Side-chain swaps in a minibinder against purine-nucleoside phosphorylase

The target is a purine-nucleoside phosphorylase from Bacillota, an enzyme that cleaves purine nucleosides. Its site comprises a beta strand and the helices and loops around it, and the binder is a 78-residue minibinder.

Target sequence: MMAISDHINMTGQNPLMGENLDDFGPRFPDMSKAYTPEYRATAHEVAKKLGIKLDEGVYIGVTGPTYETPAEIRAYKTLGADAVGMSTVPEVIVAAHSGLKVLGISCITNFAAGFQEELNHEEVVEVTERVKGDFKGLLKAILAEL

Starting binder sequence: GVDLDLDWDDDELVVEFRLGDRRERLVVPRDADDDDDYVEDEISDDDDTYELRARWDKRGHAVLFIFREDMLLIFKQQ

Here is the predicted structure of the unmutated complex.
Amino acid sequence: MMAISDHINMTGQNPLMGENLDDFGPRFPDMSKAYTPEYRATAHEVAKKLGIKLDEGVYIGVTGPTYETPAEIRAYKTLGADAVGMSTVPEVIVAAHSGLKVLGISCITNFAAGFQEELNHEEVVEVTERVKGDFKGLLKAILAEL
Amino acid sequence: GVDLDLDWDDDELVVEFRLGDRRERLVVPRDADDDDDYVEDEISDDDDTYELRARWDKRGHAVLFIFREDMLLIFKQQ
Repeated sequence: MMAISDHINMTGQNPLMGENLDDFGPRFPDMSKAYTPEYRATAHEVAKKLGIKLDEGVYIGVTGPTYETPAEIRAYKTLGADAVGMSTVPEVIVAAHSGLKVLGISCITNFAAGFQEELNHEEVVEVTERVKGDFKGLLKAILAEL
Repeated sequence: GVDLDLDWDDDELVVEFRLGDRRERLVVPRDADDDDDYVEDEISDDDDTYELRARWDKRGHAVLFIFREDMLLIFKQQ
């Protein structure tokens, strides 16, 4: 599991393009703390109390639908990404523009999403169920703290 | 208090959210034909309003967004 510390927008799009809605936020929002540091600190404290491993890393957002090629994986790693996926980046941009505090947690269960080694079928099922249980417990406990 | 239970399989994501005595259950079936639509729900008490949005992405990965006035919590299965 990974708490998202920052992102790279590789979608080629930005939801704030066009007219700024001044009631929601500034025309040129600062994104440097889009993934709220104090929320991430809380997530790590909760994970430690529960005995759950929580990593931290950079999420690179893409459009899909194809999974990444090996060359793309190498490129994204070179750019500093620790995970790749669809979604999340547009929503965080809008939330940060509106002044929301943000916590993002990714449950990484396959190779492409986390650059992990491929597991056999039974290992995938067992890992998925254990990770699902930890993830549910972690999110529940974090939500109680926030 | 606030309580969250969440489970998924090959067919659906189920989110149960409790706020005090109030409960909401959000069932998000996989939708191979329409990746842009969230299943949405809202739950509130005198102090807080929580908005829930969830969907499956085009790769079959689940995402849950929990909004409150001051925060966004993003929960992504990959």

Every structure and outcome here is a computational prediction, and none is measured.

The binder's last strand pairs with target residues Lys101 to Thr109, and its first strand lies along the target helix spanning Lys132 to Leu143. A binder loop reaches target Pro65 to Glu68 and Met86. Swaps are always in the binder, and each variant is compared with the baseline, the best design so far.

Q: What happens with Asp5 to Trp, in the first strand, together with Asp57 to His, in the fifth?

A: The variant underperforms in silico. Asp5 forms a salt bridge with target Lys136, whereas tryptophan finds no steady partner. Position 57 shifts from target Met86 to Ser87, and binder Lys58 loses its packing on target Pro65 and Met86, although binder Arg59 picks up Pro65. Either swap could be responsible.

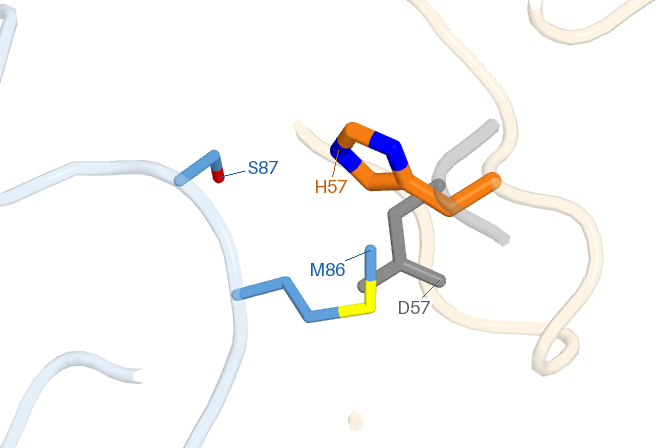
Asp57 to His near target Met86 and Ser87, with the old side chain gray, the new one orange and target residues blue. Throughout, dashed lines are the polar contacts of just the one model drawn; some don't hold up in repeat predictions, and the text doesn't count them.

Q: How does Glu24 to Arg, in the third strand, fare?

A: It is inferior by the score. Neither side chain holds a steady contact with the target. Elsewhere, binder Lys76 loses its hydrogen bond to the backbone of target Met86. The charge reversal may act indirectly, but the contacts offer no clear explanation.

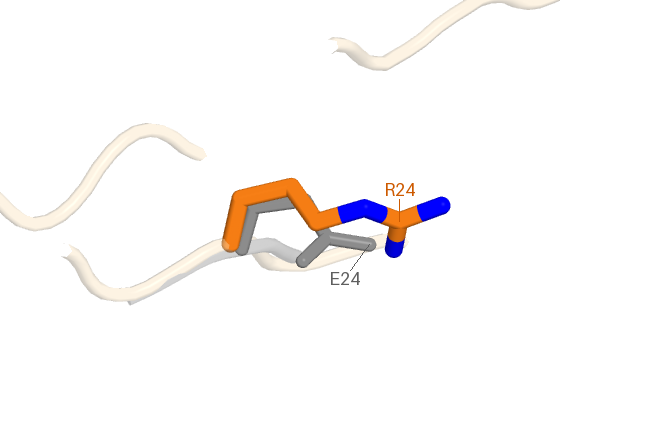
Glu24 to Arg, with no target residue close enough to be drawn.

Q: What follows from Glu69 to Met, in a loop, with Gln78 to Asn, at the end of the last strand?

A: This pair underperforms in silico. Position 69 only grazes target Leu100 in either form. The shorter Asn78 keeps the strand pairing and gains packing on target Ala113, but drops the hydrogen bond to Ser106. Binder Arg59 also loses a hydrogen bond to target Tyr67, and binder Lys76 loses those to Met86 and Ser87. The two swaps' effects cannot be separated.

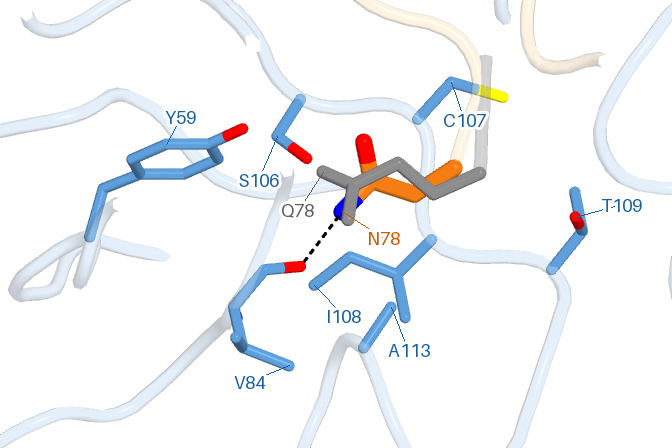
Gln78 to Asn among target residues including Val84, Ser106, Thr109 and Ala113.

Q: What does Phe75 to Leu do in the last strand?

A: By the score, the variant is inferior. Leucine packs against target Phe135 and Leu139 just as phenylalanine does, while hydrogen bonds from binder Arg59 to target Tyr67 and binder Lys76 to target Met86 disappear. The larger aromatic ring probably fills this hydrophobic patch better.

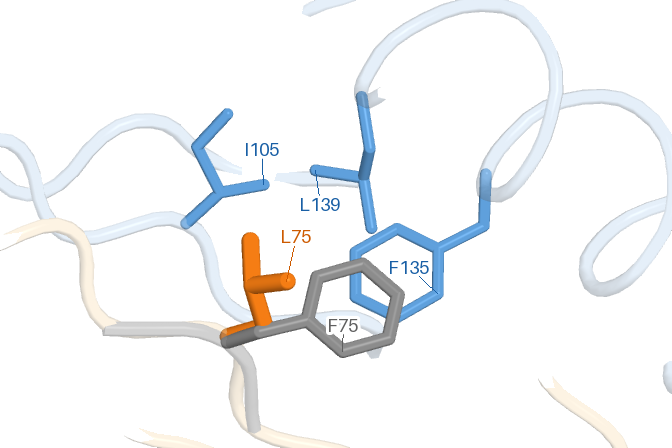
Phe75 to Leu beside target Ile105, Phe135 and Leu139.

Q: How do Met71 to Phe and Gln77 to Lys, both in the last strand, compare with the baseline?

A: Together they underperform in silico. Phe71 retains methionine's packing on target Tyr39 and Leu146 and adds Lys101. Position 77 remains marginal, brushing target Cys107 but no longer Thr109, and binder Lys76 again loses its bond to target Met86. Added packing does not guarantee a gain, and the cause is unresolved.

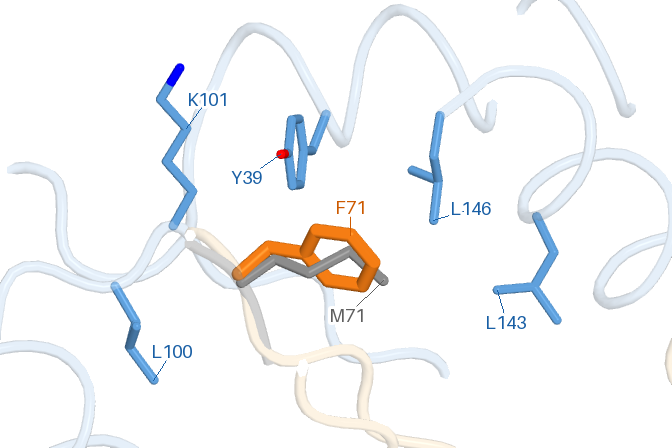
Met71 to Phe with target Tyr39, Leu100, Lys101, Leu143 and Leu146.

Q: What comes of Met71 to Gln with its neighbour Leu72 to Phe?

A: The result is far inferior by the score, and the binder cannot be placed reliably. In the baseline, Met71 rests on target Tyr39 and Leu146, while Leu72 touches Ala95 and pairs through its backbone with Lys101 and Leu103. A polar amide may suit the first patch poorly, or a bulky ring may crowd the strand pairing.

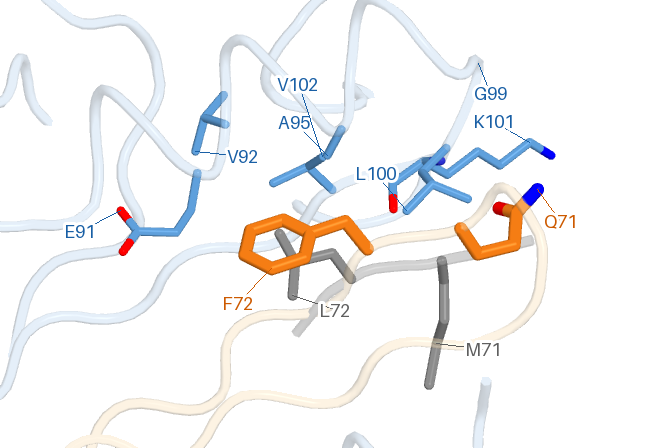
Leu72 to Phe and Met71 to Gln, laid onto the earlier design's pose, near target Glu91, Ala95, Leu100 and Val102.

Q: What is the effect of Phe65 to Trp, in the sixth strand, with Phe75 to Glu?

A: The variant underperforms severely in silico, with no dependable docking arrangement. Phe65 ordinarily packs on target Glu91, and Phe75 on Phe135 and Leu139. Placing a carboxylate in that hydrophobic patch is plausibly costly, in keeping with the milder loss for leucine, but the larger tryptophan may contribute too.

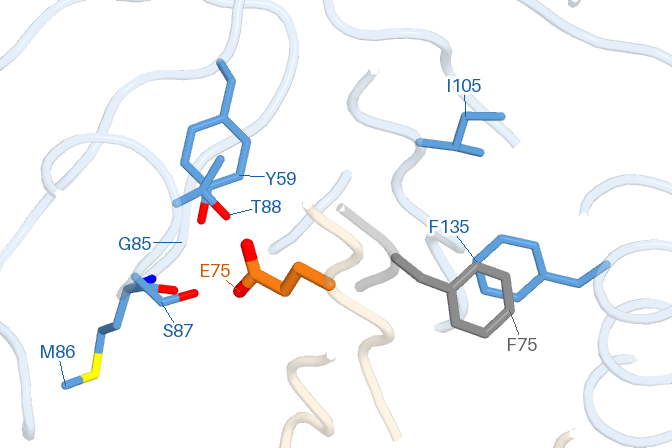
Phe75 to Glu, laid onto the earlier design's pose, with target residues including Thr88, Ile105 and Phe135.

Q: How about Phe17 to His, in the second strand, with Arg68 to Ile, in the sixth?

A: This combination is greatly inferior by the score, and its position on the target is uncertain. Phe17 makes only glancing contact with target Leu143, while Arg68 hydrogen-bonds to the backbone of Leu146. Isoleucine's side chain cannot make that bond, and histidine might disturb the binder's own packing.

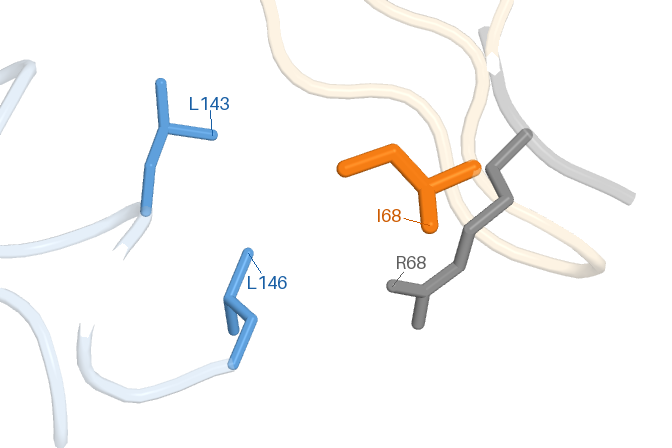
Arg68 to Ile near target Leu143 and Leu146.

Q: What results from Arg55 to Phe, in the fifth strand, with Arg68 to Ser?

A: In silico, the pair underperforms by a wide margin. Position 55 loses its light contact with target Ser87 and Glu91, and Ser68 merely skims Leu100 instead of bonding to Leu146. Binder Tyr38, Lys58 and Ile74 also lose contacts with target Glu91, Pro65 and Thr88, respectively. Both replacements of Arg68 accompany large losses, which suggests that it matters, though neither is tested alone.

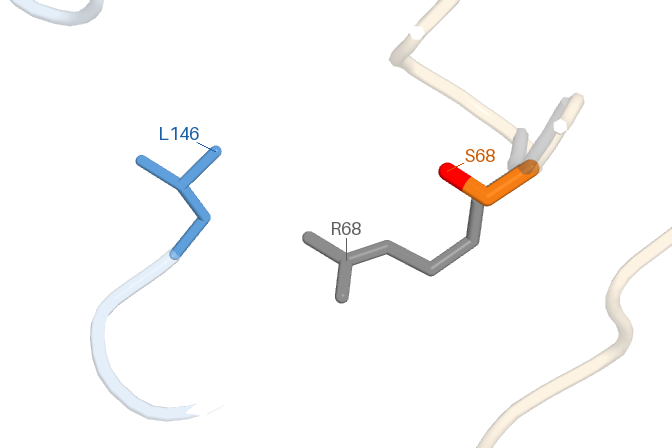
Arg68 to Ser beside target Leu146.

Q: What does Asp5 to Leu do on its own?

A: It is far inferior by the score, leaving no trustworthy model of the complex. Leucine cannot reproduce the salt bridge to target Lys136. The tryptophan variant also lacks this bridge and also loses ground, so a negative charge here seems valuable, although that does not explain why leucine's loss is larger.

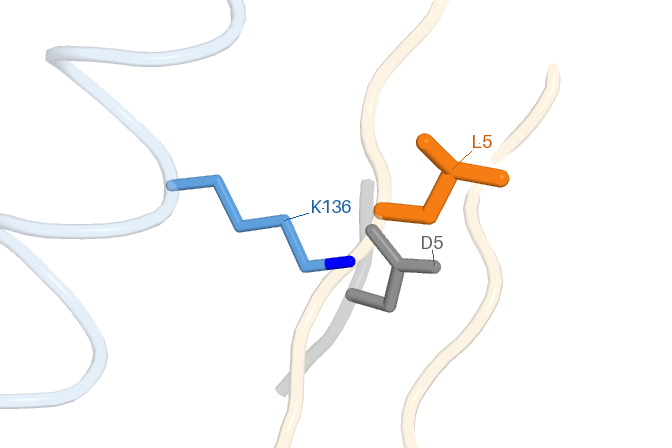
Asp5 to Leu next to target Lys136.

Q: What happens with Leu6 to Val, in the first strand, and Lys76 to Asn, in the last?

A: The variant outperforms the baseline in silico, and both swaps are carried forward. Position 6 stays at the fringe of target Lys136 and Leu139. Lys76 packs on target Tyr59 and bonds to Met86 and Ser87; Asn76 instead hydrogen-bonds to Thr88 and Ser106, preserving the backbone pairing with Ile105 and Cys107. Binder Val63 gains packing on target Ser87, while binder Arg59 and Gln78 lose bonds to target Tyr67 and Val84. A short, neutral amide may suit these hydroxyl groups, but Val6 could share the credit.

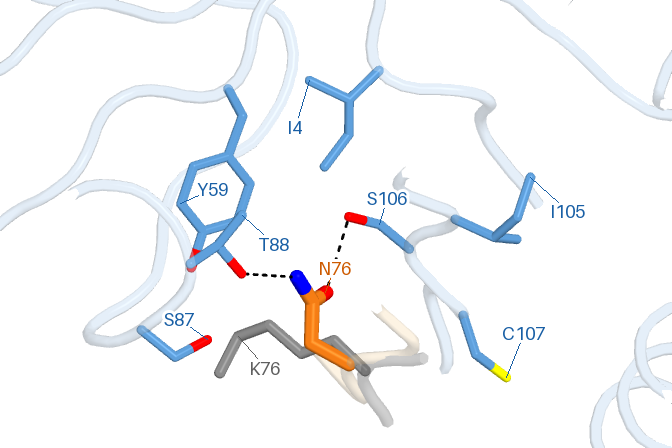
Lys76 to Asn among target residues including Tyr59, Ser87, Thr88 and Ser106.

Q: How does Leu73 to Glu, in the last strand, fare?

A: It underperforms heavily in silico, and no convincing placement emerges. In the current baseline, Leu73 packs on target Leu103 and Leu146. Glutamate would put a charge against these nonpolar side chains, which probably explains the loss.

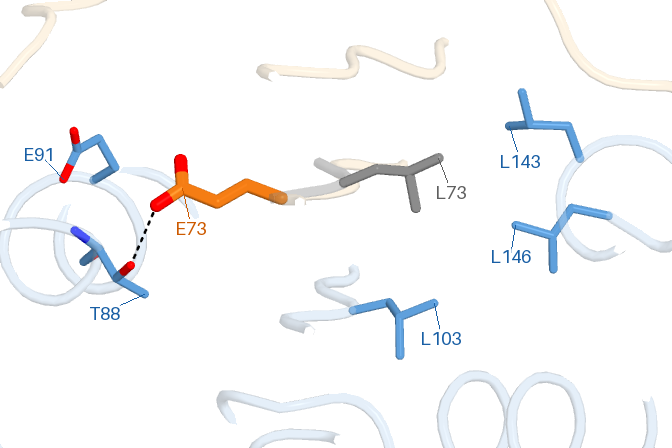
Leu73 to Glu with target Thr88, Glu91, Leu103, Leu143 and Leu146.

Q: What follows from Phe67 to Arg, in the sixth strand?

A: This variant is superior by the score and becomes the baseline. Phenylalanine scarcely reaches target Leu100, whereas arginine packs on it. Binder Leu72 moves from target Ala95 to Leu100 and Val102, binder Arg59 gains a hydrogen bond to the backbone of target Pro65, and binder Gln78 loses packing on target Ile108. Arginine's flexible stem may cover the leucine while its charged tip stays in water.

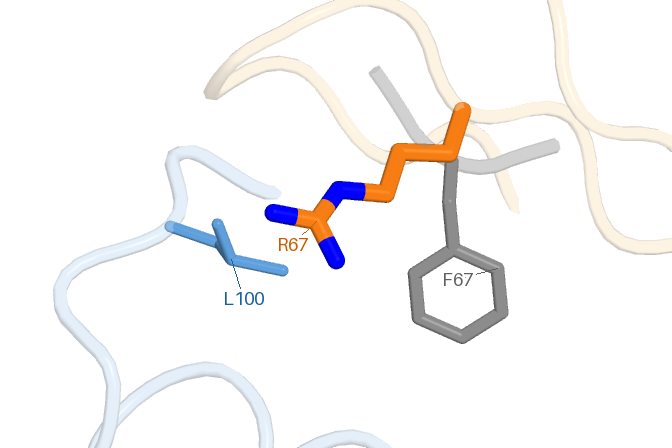
Phe67 to Arg beside target Leu100.

Q: What does Gln78 to Asn do by itself?

A: It ties with the baseline in silico, so Gln78 stays. Glutamine now packs on and hydrogen-bonds to target Tyr59; asparagine bonds to Ser106 instead, and binder Asp57 gains packing on target Met86. Both amides keep the backbone pairing with target Cys107 and Thr109, which may be why either serves. Because the baseline has changed, this does not prove that Met69 caused the earlier loss.

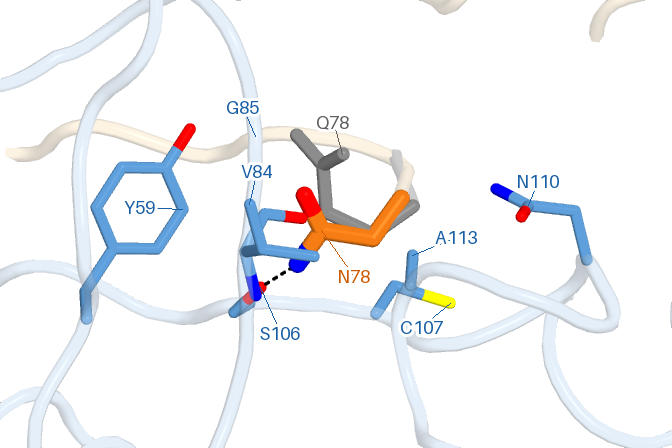
Gln78 to Asn with target residues including Tyr59, Ser106 and Cys107.

Q: How does Lys58 to Arg, in the loop after the fifth strand, compare?

A: The two are about level by the score, and Lys58 is retained. Arginine keeps the packing on target Met86, adds Pro65 and hydrogen-bonds to the backbone of Thr63. These additions bring no clear predicted benefit, perhaps because a flexible loop gains little from them.

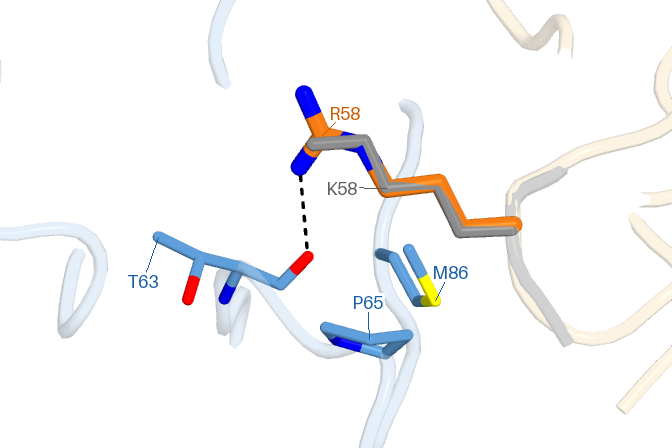
Lys58 to Arg near target Thr63, Pro65 and Met86.

Q: What is the effect of Asp3 to Glu, in the first strand?

A: Performance in silico is essentially unchanged, so Asp3 remains. Aspartate packs against target Lys140 and forms a salt bridge with it, while the longer glutamate makes only slight contact. This particular bridge seems dispensable, at least when the negative charge is kept.

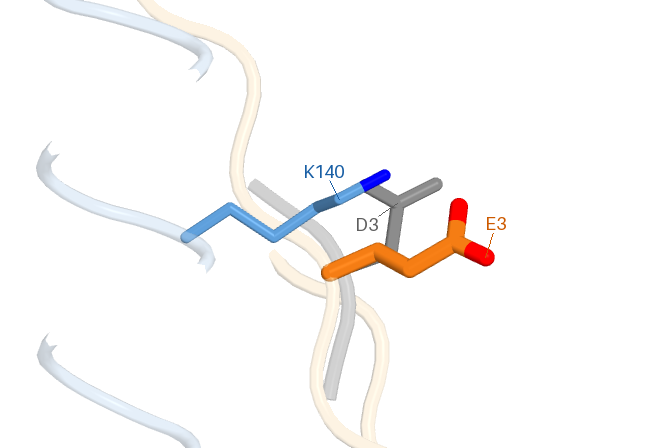
Asp3 to Glu beside target Lys140.

The best design overall carries Leu6 to Val, Phe67 to Arg and Lys76 to Asn. It outperforms the starting binder in silico, and its interface is predicted with confidence.

Final binder sequence: GVDLDVDWDDDELVVEFRLGDRRERLVVPRDADDDDDYVEDEISDDDDTYELRARWDKRGHAVLFIRREDMLLIFNQQ

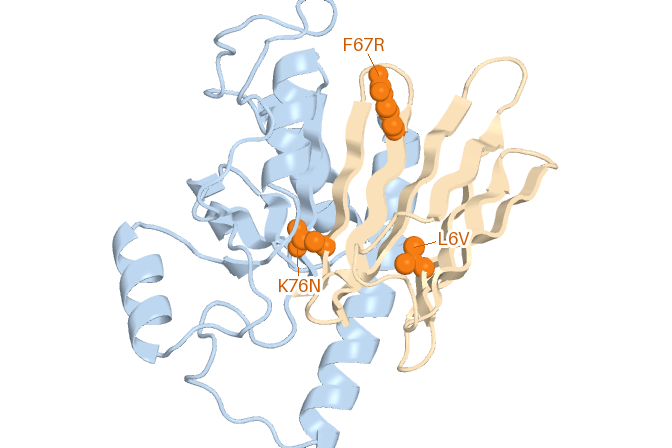
The whole final complex, with the target pale blue, the binder pale orange and side chains that differ from the start as orange spheres.

The predictions favor a binder strand paired with target Lys101 to Thr109 and supported by hydrophobic side chains. In the final model, binder Met71 packs on target Tyr39 and Leu146, Leu72 on Leu100 and Val102, Leu73 on Leu103 and Leu139, and Phe75 on Cys107 and Phe135. Position 75 prefers phenylalanine to leucine. At the strand's end, the models favor Asn76 facing target Thr88 and Ser106, though it arrives together with Val6, and accept either amide at 78.

Around this core, the predictions favor aspartate at binder position 5 opposite target Lys136, arginine at 67 against target Leu100 and, less certainly, arginine at 68 reaching the backbone of target Leu146. Either acidic residue serves at position 3, and lysine or arginine at 58. The changes to avoid are a negative charge at 73 and probably 75, a hydrophobic replacement for Asp5, and the combination of Gln71 with Phe72. Even away from the interface, arginine at 24 carries a predicted cost.